Tuning a minibinder against a Clostridium senegalense protein

The surface this binder covers is largely helical, with leucine, valine and isoleucine side chains lying among polar ones such as serine, glutamine and glutamate. It belongs to a DUF1542 domain-containing protein from Clostridium senegalense, and the sequence shown may be just one domain of it. The structures and the changes in binding all come from computation, and none is measured.

Target sequence: MAKKNAKQNVKNSINQLENVKNSIDSAANTVESNSTKAQLQNELNSVQNSLSNAKSIENKIQADDAKKNKSNSFQ

Starting binder, 89 residues: SESLTEAMLSLLNALNEYVAENGIDDDEIDVDALPDSVARDFRRFARAAFRSGLSEKQAFKLFKSSFSNMPFKISERSLKRFLKRVAAD

The two are predicted to dock like this:
């Protein structure tokens, strides 16, 4: 459970951030107030930044796995 | 000051931990039956939603769509009651 979990936990976080992003986008399309819509669009930017950060962490894990495999290769 | 996004993610994590510890079968979770630590995250979500300008109906829909794919179900009636109570505070 423990060792596979770091990569899987990041992947689960990405999926949940996608759900939050889609939900805020839907709410922004539903509200009539321009000021509320603008606030929700600011929240979309925040969640997109969080999503970008989570994907960067996932890429780092994958890159570290690739270096580990290369390092195991005979020189 | 906590953003709506931060409040939603904190609530999501708290609900996942609650379900993992308590094993929710097919039963719907009553918001009023949740422990204080989870209830605080619900209140933070509701207040962040209202501070963003959402109505009670809009906050309800936001919660529903954000957590629709989770392995647990929240009682919609209890959530509506909770949101109305927080809005009155």
């Amino acid at each position: 459970m423990a060792k596979k979990n770091a990569k899987q936990n990041v992947k689960n976080s990405i999926n949940q951030l996608e759900n939050v992003k889609n939900s805020i986008d839907s709410a922004a399309n539903t509200v009539e107030s321009n000021s509320t819509k603008a606030q929700l669009q600011n929240e979309l930017n925040s969640v997109q930044n969080s999503l970008s950060n989570a994907k960067s962490i996932e890429n780092k894990i994958q890159a570290d796995d690739a270096k580990k495999n290369k390092s195991n290769s005979f020189q | 000051s906590e953003s709506l996004t931060e409040a939603m993610l904190s609530l999501l994590n708290a609900l996942n931990e609650y379900v993992a510890e308590n094993g929710i079968d097919d039963d719907e979770i009553d918001v009023d039956a949740l422990p204080d630590s989870v209830a605080r995250d619900f209140r933070r979500f509701a207040r962040a939603a209202f501070r963003s300008g959402l109505s009670e109906k809009q906050a309800f829909k936001l919660f529903k769509s954000s957590f629709s794919n989770m392995p647990f179900k929240i009682s919609e009636r209890s959530l509506k009651r909770f949101l109305k109570r927080v809005a009155a505070d």

In the starting model, the binder's first helix lays Leu4, Thr5, Met8, Leu9 and Leu12 against target Gln16, Leu17, Val20, Ile24, Glu43 and Val47. Its third helix brings Leu62, Ser65 and Ser66 to target Ser23, while its loop residue Leu54 rests on target Leu40. Each step mutates the binder and compares it with the parent sequence, meaning the best design so far. Residues belong to the binder unless marked as the target's.

What does S3T/T5Q/D41Y do to the starting design?

Prediction: Binding is weaker, and the variant cannot be placed on the target with confidence. In the parent, Ser3 only grazes target Glu43 and Asp41 has no stable contact. Thr5 does much more, hydrogen bonding to target Glu43 and packing against target Val47. That makes T5Q the natural suspect, though this step cannot separate the three mutations.

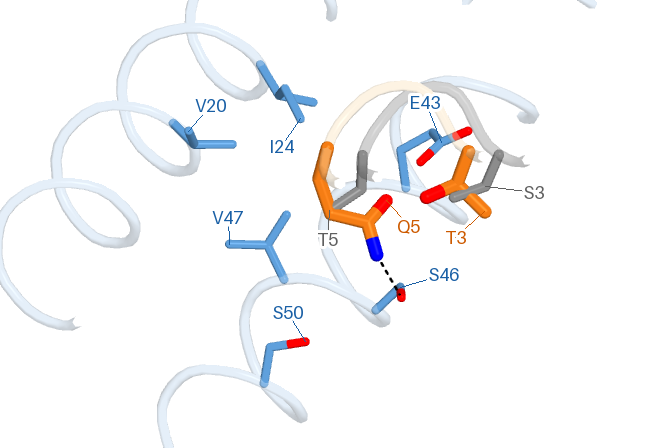
T5Q and S3T near target Glu43 and Val47, with old side chains in gray, new ones in orange and target residues in blue. The close-ups each come from a single predicted structure, whose polar contacts are dashed; the description keeps to bonds found in a majority of the models.

How does L4F, in the first helix, affect binding?

Prediction: It greatly diminishes binding. Leu4 packs against target Glu43 and hydrogen bonds to it through its backbone, whereas the Phe4 variant has no reliable binding pose. Both side chains are hydrophobic, so shape may be the issue, with a rigid ring fitting poorly where a branched chain sits.

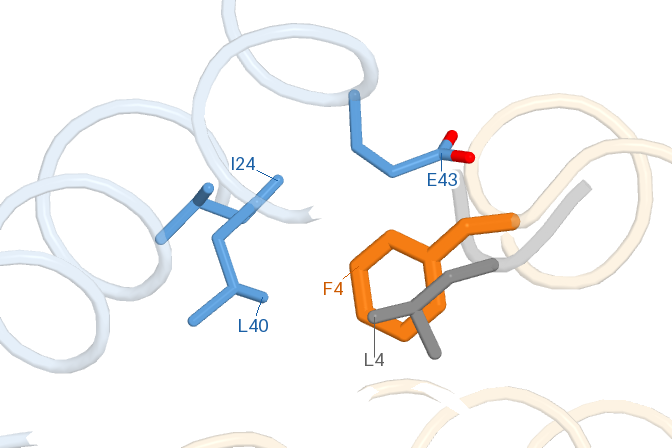
L4F with target Ile24, Leu40 and Glu43.

What happens with G53Y, in the loop after the second helix?

Prediction: Affinity decreases sharply. Gly53 just brushes target Thr36, and with tyrosine there the docking becomes uncertain. Glycine needs little room and permits backbone angles that other residues resist, so tyrosine may either crowd the target or distort the loop.

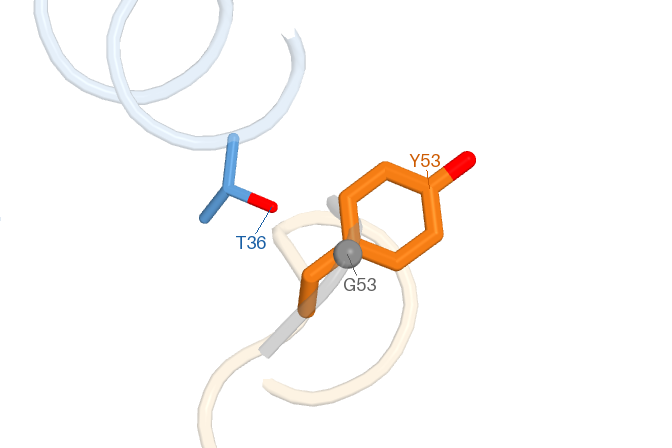
G53Y beside target Thr36.

What does T5Q do on its own?

Prediction: It weakens binding, and the binder's placement is again in doubt. Threonine holds a hydroxyl and a methyl close to the backbone, which suits hydrogen bonding to target Glu43 while touching target Val47. Glutamine's polar group lies farther out and probably cannot reproduce that arrangement. This mutation could be enough to account for the first step's result, and the starting design remains the parent sequence.

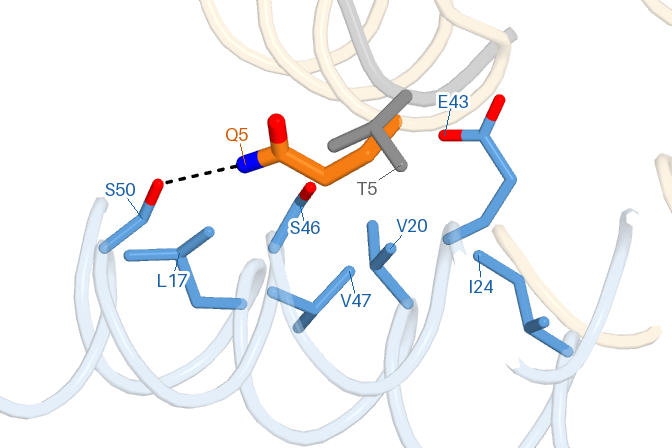
T5Q among target Val20, Ile24, Glu43 and Val47.

What follows from S66L, in the third helix?

Prediction: Binding is stronger. Ser66 hydrogen bonds to target Ser23 through both side chain and backbone. Leu66 gives up the hydroxyl but keeps the backbone bond, adds another to target Asn19 and packs against target Val20. Covering that valine with a nonpolar side chain plausibly repays the lost bond.

Nearby, Leu9 gains packing against target Gln16 and Val20, and Asn13 gains a hydrogen bond to target Gln16. Thr5 loses its bond to the backbone of target Glu43, and Leu62 slips off target Ile24. S66L joins the parent sequence.

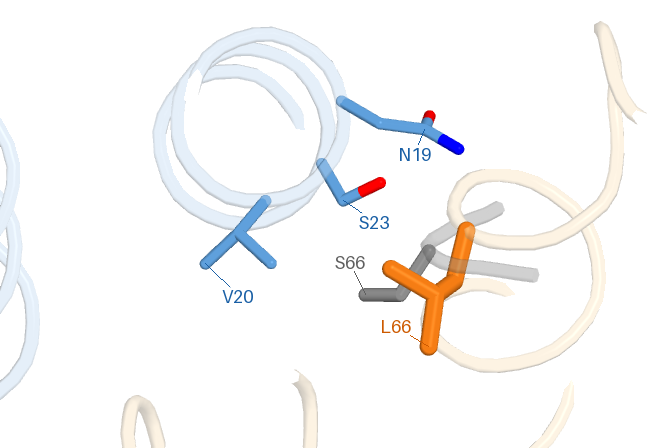
S66L with target Asn19, Val20 and Ser23.

How does the neighbouring mutation S65N fare?

Prediction: Affinity decreases. Ser65 both packs against target Ser23 and hydrogen bonds to it. The longer Asn65 keeps the packing but bonds to target Ser26 instead. One hydrogen bond replaces another, and in this parent the exchange appears to be an uneven one.

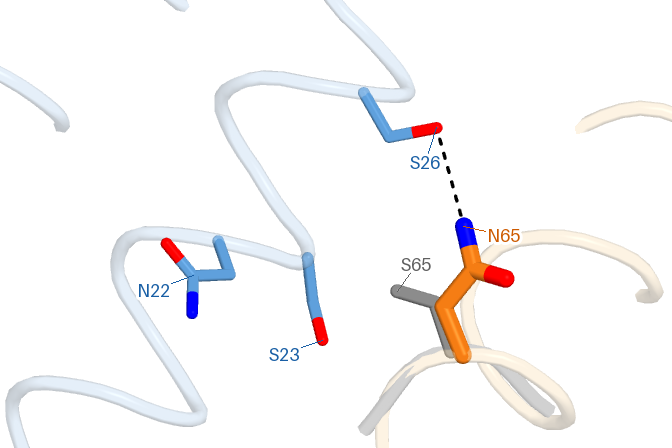
S65N with target Asn22, Ser23 and Ser26.

What is the effect of L9Y, in the first helix?

Prediction: Binding is much weaker. Leu9 nestles against target Gln16, Leu17 and Val20, but the tyrosine variant yields no trustworthy complex. The larger ring may be hard to accommodate in this version of the binder, although without a dependable model that is only a guess.

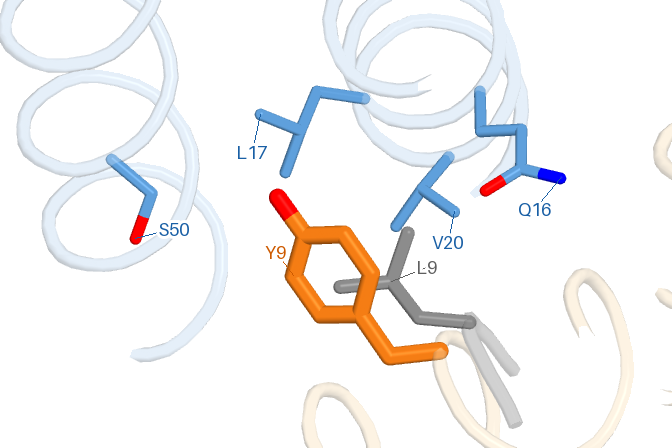
L9Y, laid onto the parent's pose, near target Gln16, Leu17 and Val20.

What comes of combining S3K/N16S/S65N?

Prediction: The combination diminishes binding. Lys3 only skims target Glu43, as serine did, despite its opposite charge to glutamate. Ser16 loses the faint touch that Asn16 made with target Gln16, and Asn65 again switches its bond from target Ser23 to target Ser26. Asn69 gains a hydrogen bond to target Asn19, but Leu66 loses its backbone bond there and Leu4 stops packing against target Glu43. The outcome resembles S65N alone, with no sign of rescue by the other two mutations.

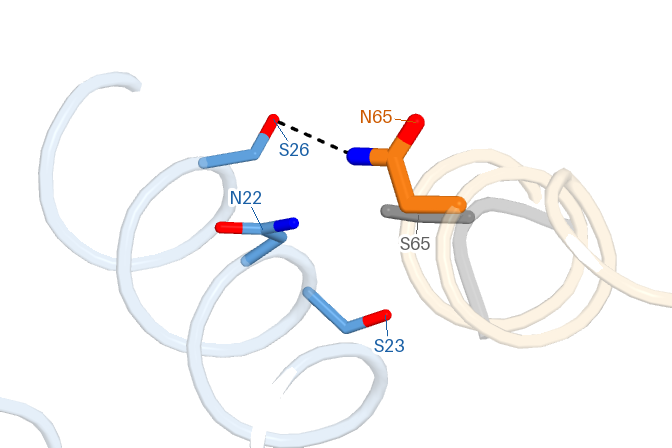
S65N, from the triple mutant, with target Asn22, Ser23 and Ser26.

What does L62Q do in the third helix?

Prediction: It weakens binding substantially, leaving no dependable pose. Leu62 packs against target Ser23. Glutamine is of similar size but ends in a polar amide, so the loss suggests that a nonpolar surface matters here, even opposite a serine.

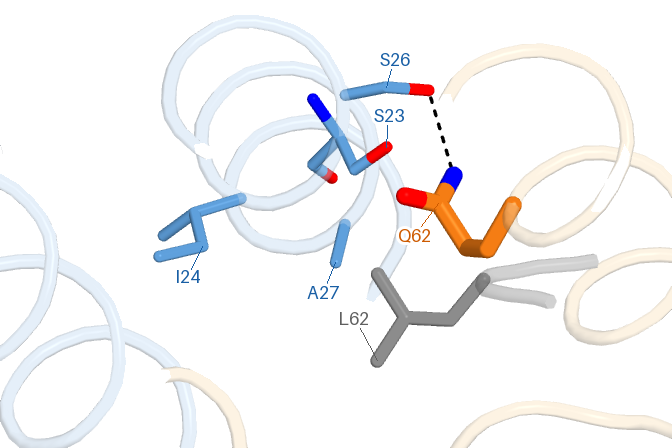
L62Q with target Ser23, Ile24, Ser26 and Ala27.

How does position 65 respond to S65I?

Prediction: Affinity decreases steeply, and the binder's position becomes uncertain. Isoleucine cannot make the side-chain hydrogen bond that Ser65 makes with target Ser23, and it adds branched bulk beside polar target residues. Either could explain the result. What suits position 66 does not transfer to its neighbour.

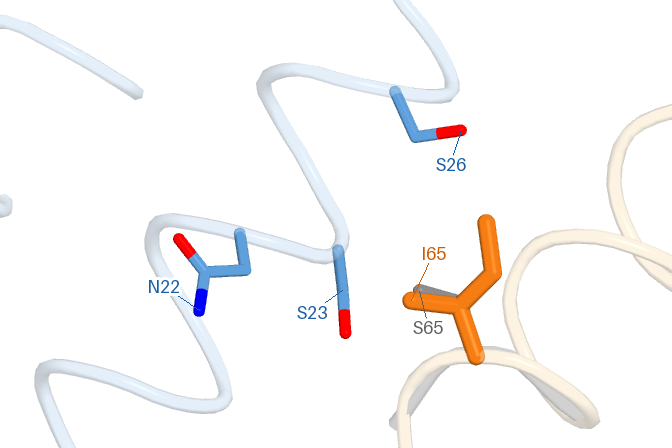
S65I with target Asn22, Ser23 and Ser26.

What happens under L4N/S65Q/M70Y?

Prediction: Binding is far weaker, with no convincing model of the complex. Leu4, which packs against target Glu43, becomes polar, and Ser65, which bonds to target Ser23, becomes much longer. Met70 sits in a loop with no lasting target contact. The two interface mutations are the likelier causes, but none of the three is isolated.

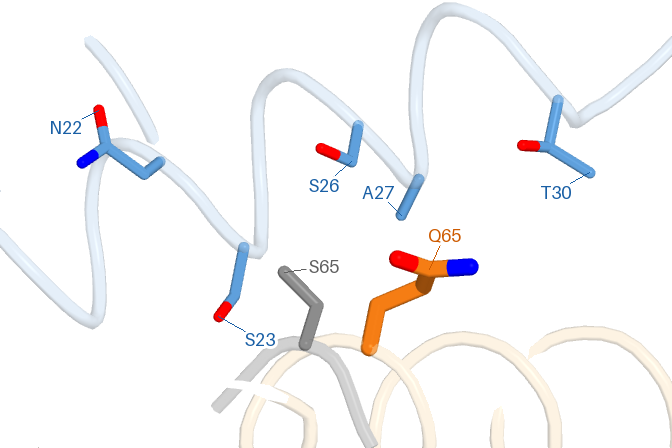
S65Q, from the triple mutant, near target Asn22, Ser23 and Ser26.

What changes with L66F?

Prediction: This mutation diminishes binding. Phe66 retains the backbone hydrogen bonds to target Asn19 and Ser23 but loses leucine's packing against target Val20, and Leu9 loses its packing against target Gln16. Since both serine and phenylalanine lack the valine contact, leucine's advantage probably lies in how it fits there, beyond simply being hydrophobic.

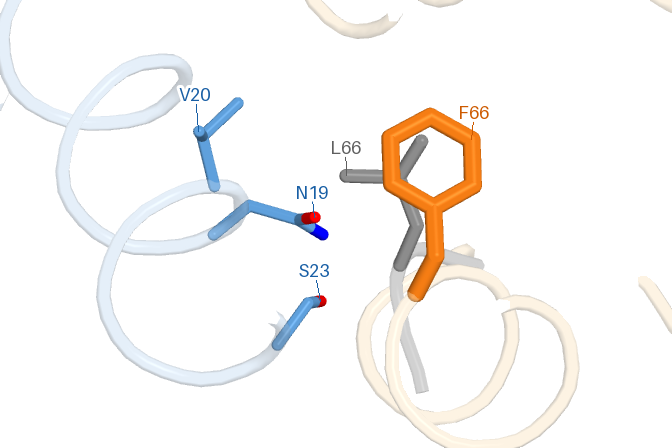
L66F with target Asn19, Val20 and Ser23.

Where does N13A/L54K/L62I lead?

Prediction: Affinity decreases greatly, and no pose can be trusted. Alanine removes the amide with which Asn13 bonds to target Gln16. Lysine puts a charge where Leu54 lightly touches target Val31, Thr36 and Leu40. Isoleucine moves the branch point of Leu62, which packs against target Ser23. Any of these could contribute. The parent sequence still carries only S66L.

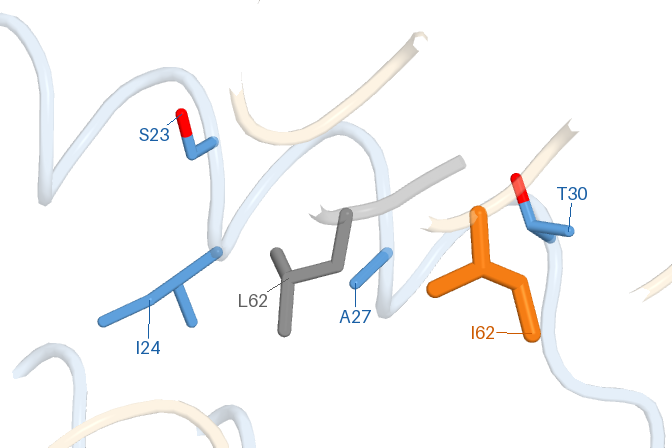
L62I, from the triple mutant, near target Ser23, Ile24 and Ala27.

What does S52V do at the end of the second helix?

Prediction: It boosts binding. Ser52 makes only glancing contact with target Thr36 and Gln39. Val52 packs against target Gln39, and its backbone hydrogen bonds to target Thr36, although Gln58 loses its packing against target Val31. Valine's methyl groups likely rest on the carbon portion of the glutamine side chain, firming up a loose edge of the interface. S52V is carried forward alongside S66L.

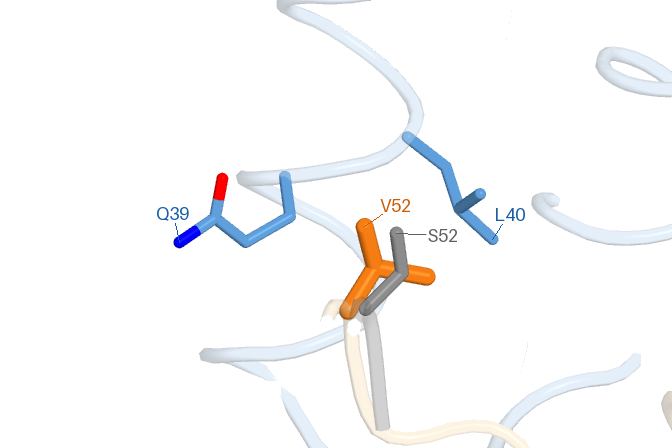
S52V with target Gln39 and Leu40.

How does this parent respond to L9Y/E76K/F82A?

Prediction: Binding is stronger. Tyr9 keeps leucine's packing against target Gln16 and Leu17, gives up target Val20, and reaches target Ser13, which it both packs against and hydrogen bonds to. Thr5 regains its bond to the backbone of target Glu43, and Leu66 trades its backbone bond to target Asn19 for packing. Positions 76 and 82, in the fourth helix, make no consistent target contact before or after.

Recall that L9Y alone is predicted to weaken binding greatly in the earlier parent. Here it has two companions, and Val52 is also present. These may shift the binder enough to admit the ring, but the contacts do not explain the reversal, and no single mutation can take the credit. All three enter the parent sequence.

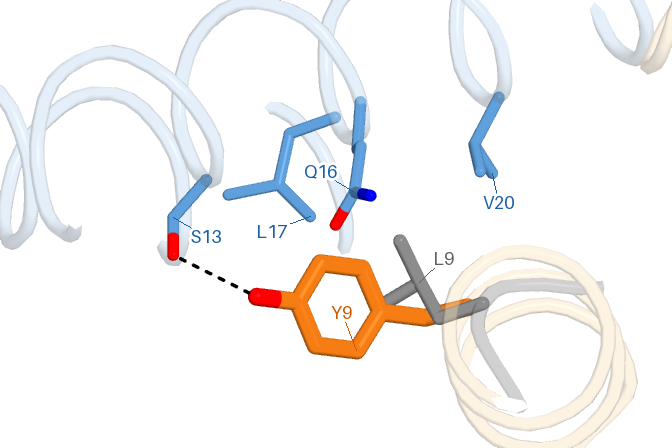
L9Y, from the triple mutant, with target Ser13, Gln16, Leu17 and Val20.

What does S65N do in this background?

Prediction: Affinity is essentially unchanged. Asn65 once more packs against target Ser23 and moves its hydrogen bond to target Ser26. This time Leu62 gains a backbone bond to target Ser23, which may offset the cost seen earlier. With no clear gain, the parent keeps Ser65.

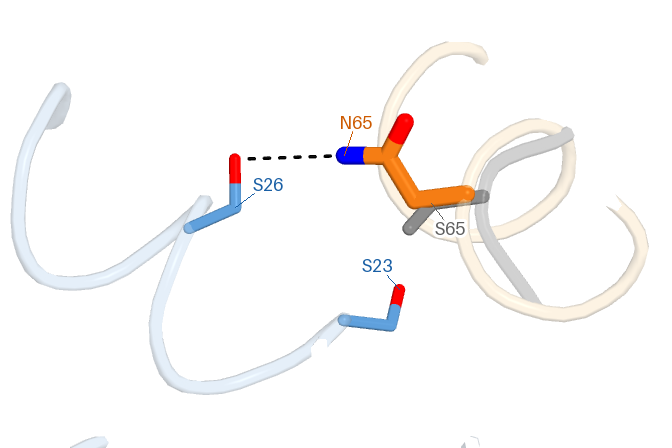
S65N with target Ser23 and Ser26.

The best design overall carries L9Y/S52V/S66L/E76K/F82A. Its predicted binding is far stronger than that of the starting design, and its interface is modelled with confidence.

Final binder: SESLTEAMYSLLNALNEYVAENGIDDDEIDVDALPDSVARDFRRFARAAFRVGLSEKQAFKLFKSLFSNMPFKISKRSLKRALKRVAAD

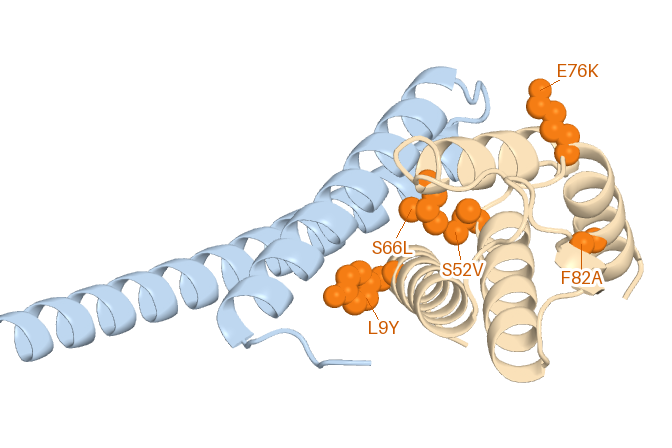
The whole final complex, with the target in pale blue, the binder in pale orange and side chains that differ from the start as orange spheres.

For this target, the predictions favor nonpolar cover over its exposed hydrophobic residues, with hydrogen bonds around them. In the first helix, Leu4 and the short, hydroxyl-bearing Thr5 hold target Glu43, Met8 covers target Val20 and Ile24, and Leu12 and Asn13 meet target Gln16. Position 9 packs against target Gln16 and Leu17, with tyrosine favored only in the company of Val52, Lys76 and Ala82. The third helix does best with leucine at 62 against target Ser23, a small polar residue at 65, preferably serine, and leucine at 66 against target Val20. At the edge, a compact nonpolar valine at 52 suits target Gln39.

The predictions argue against phenylalanine at 4 or 66, glutamine at 5 or 62, isoleucine at 65 and tyrosine in place of Gly53. They also suggest judging each side chain in its full sequence, because the same mutation can fare differently as the rest of the binder changes.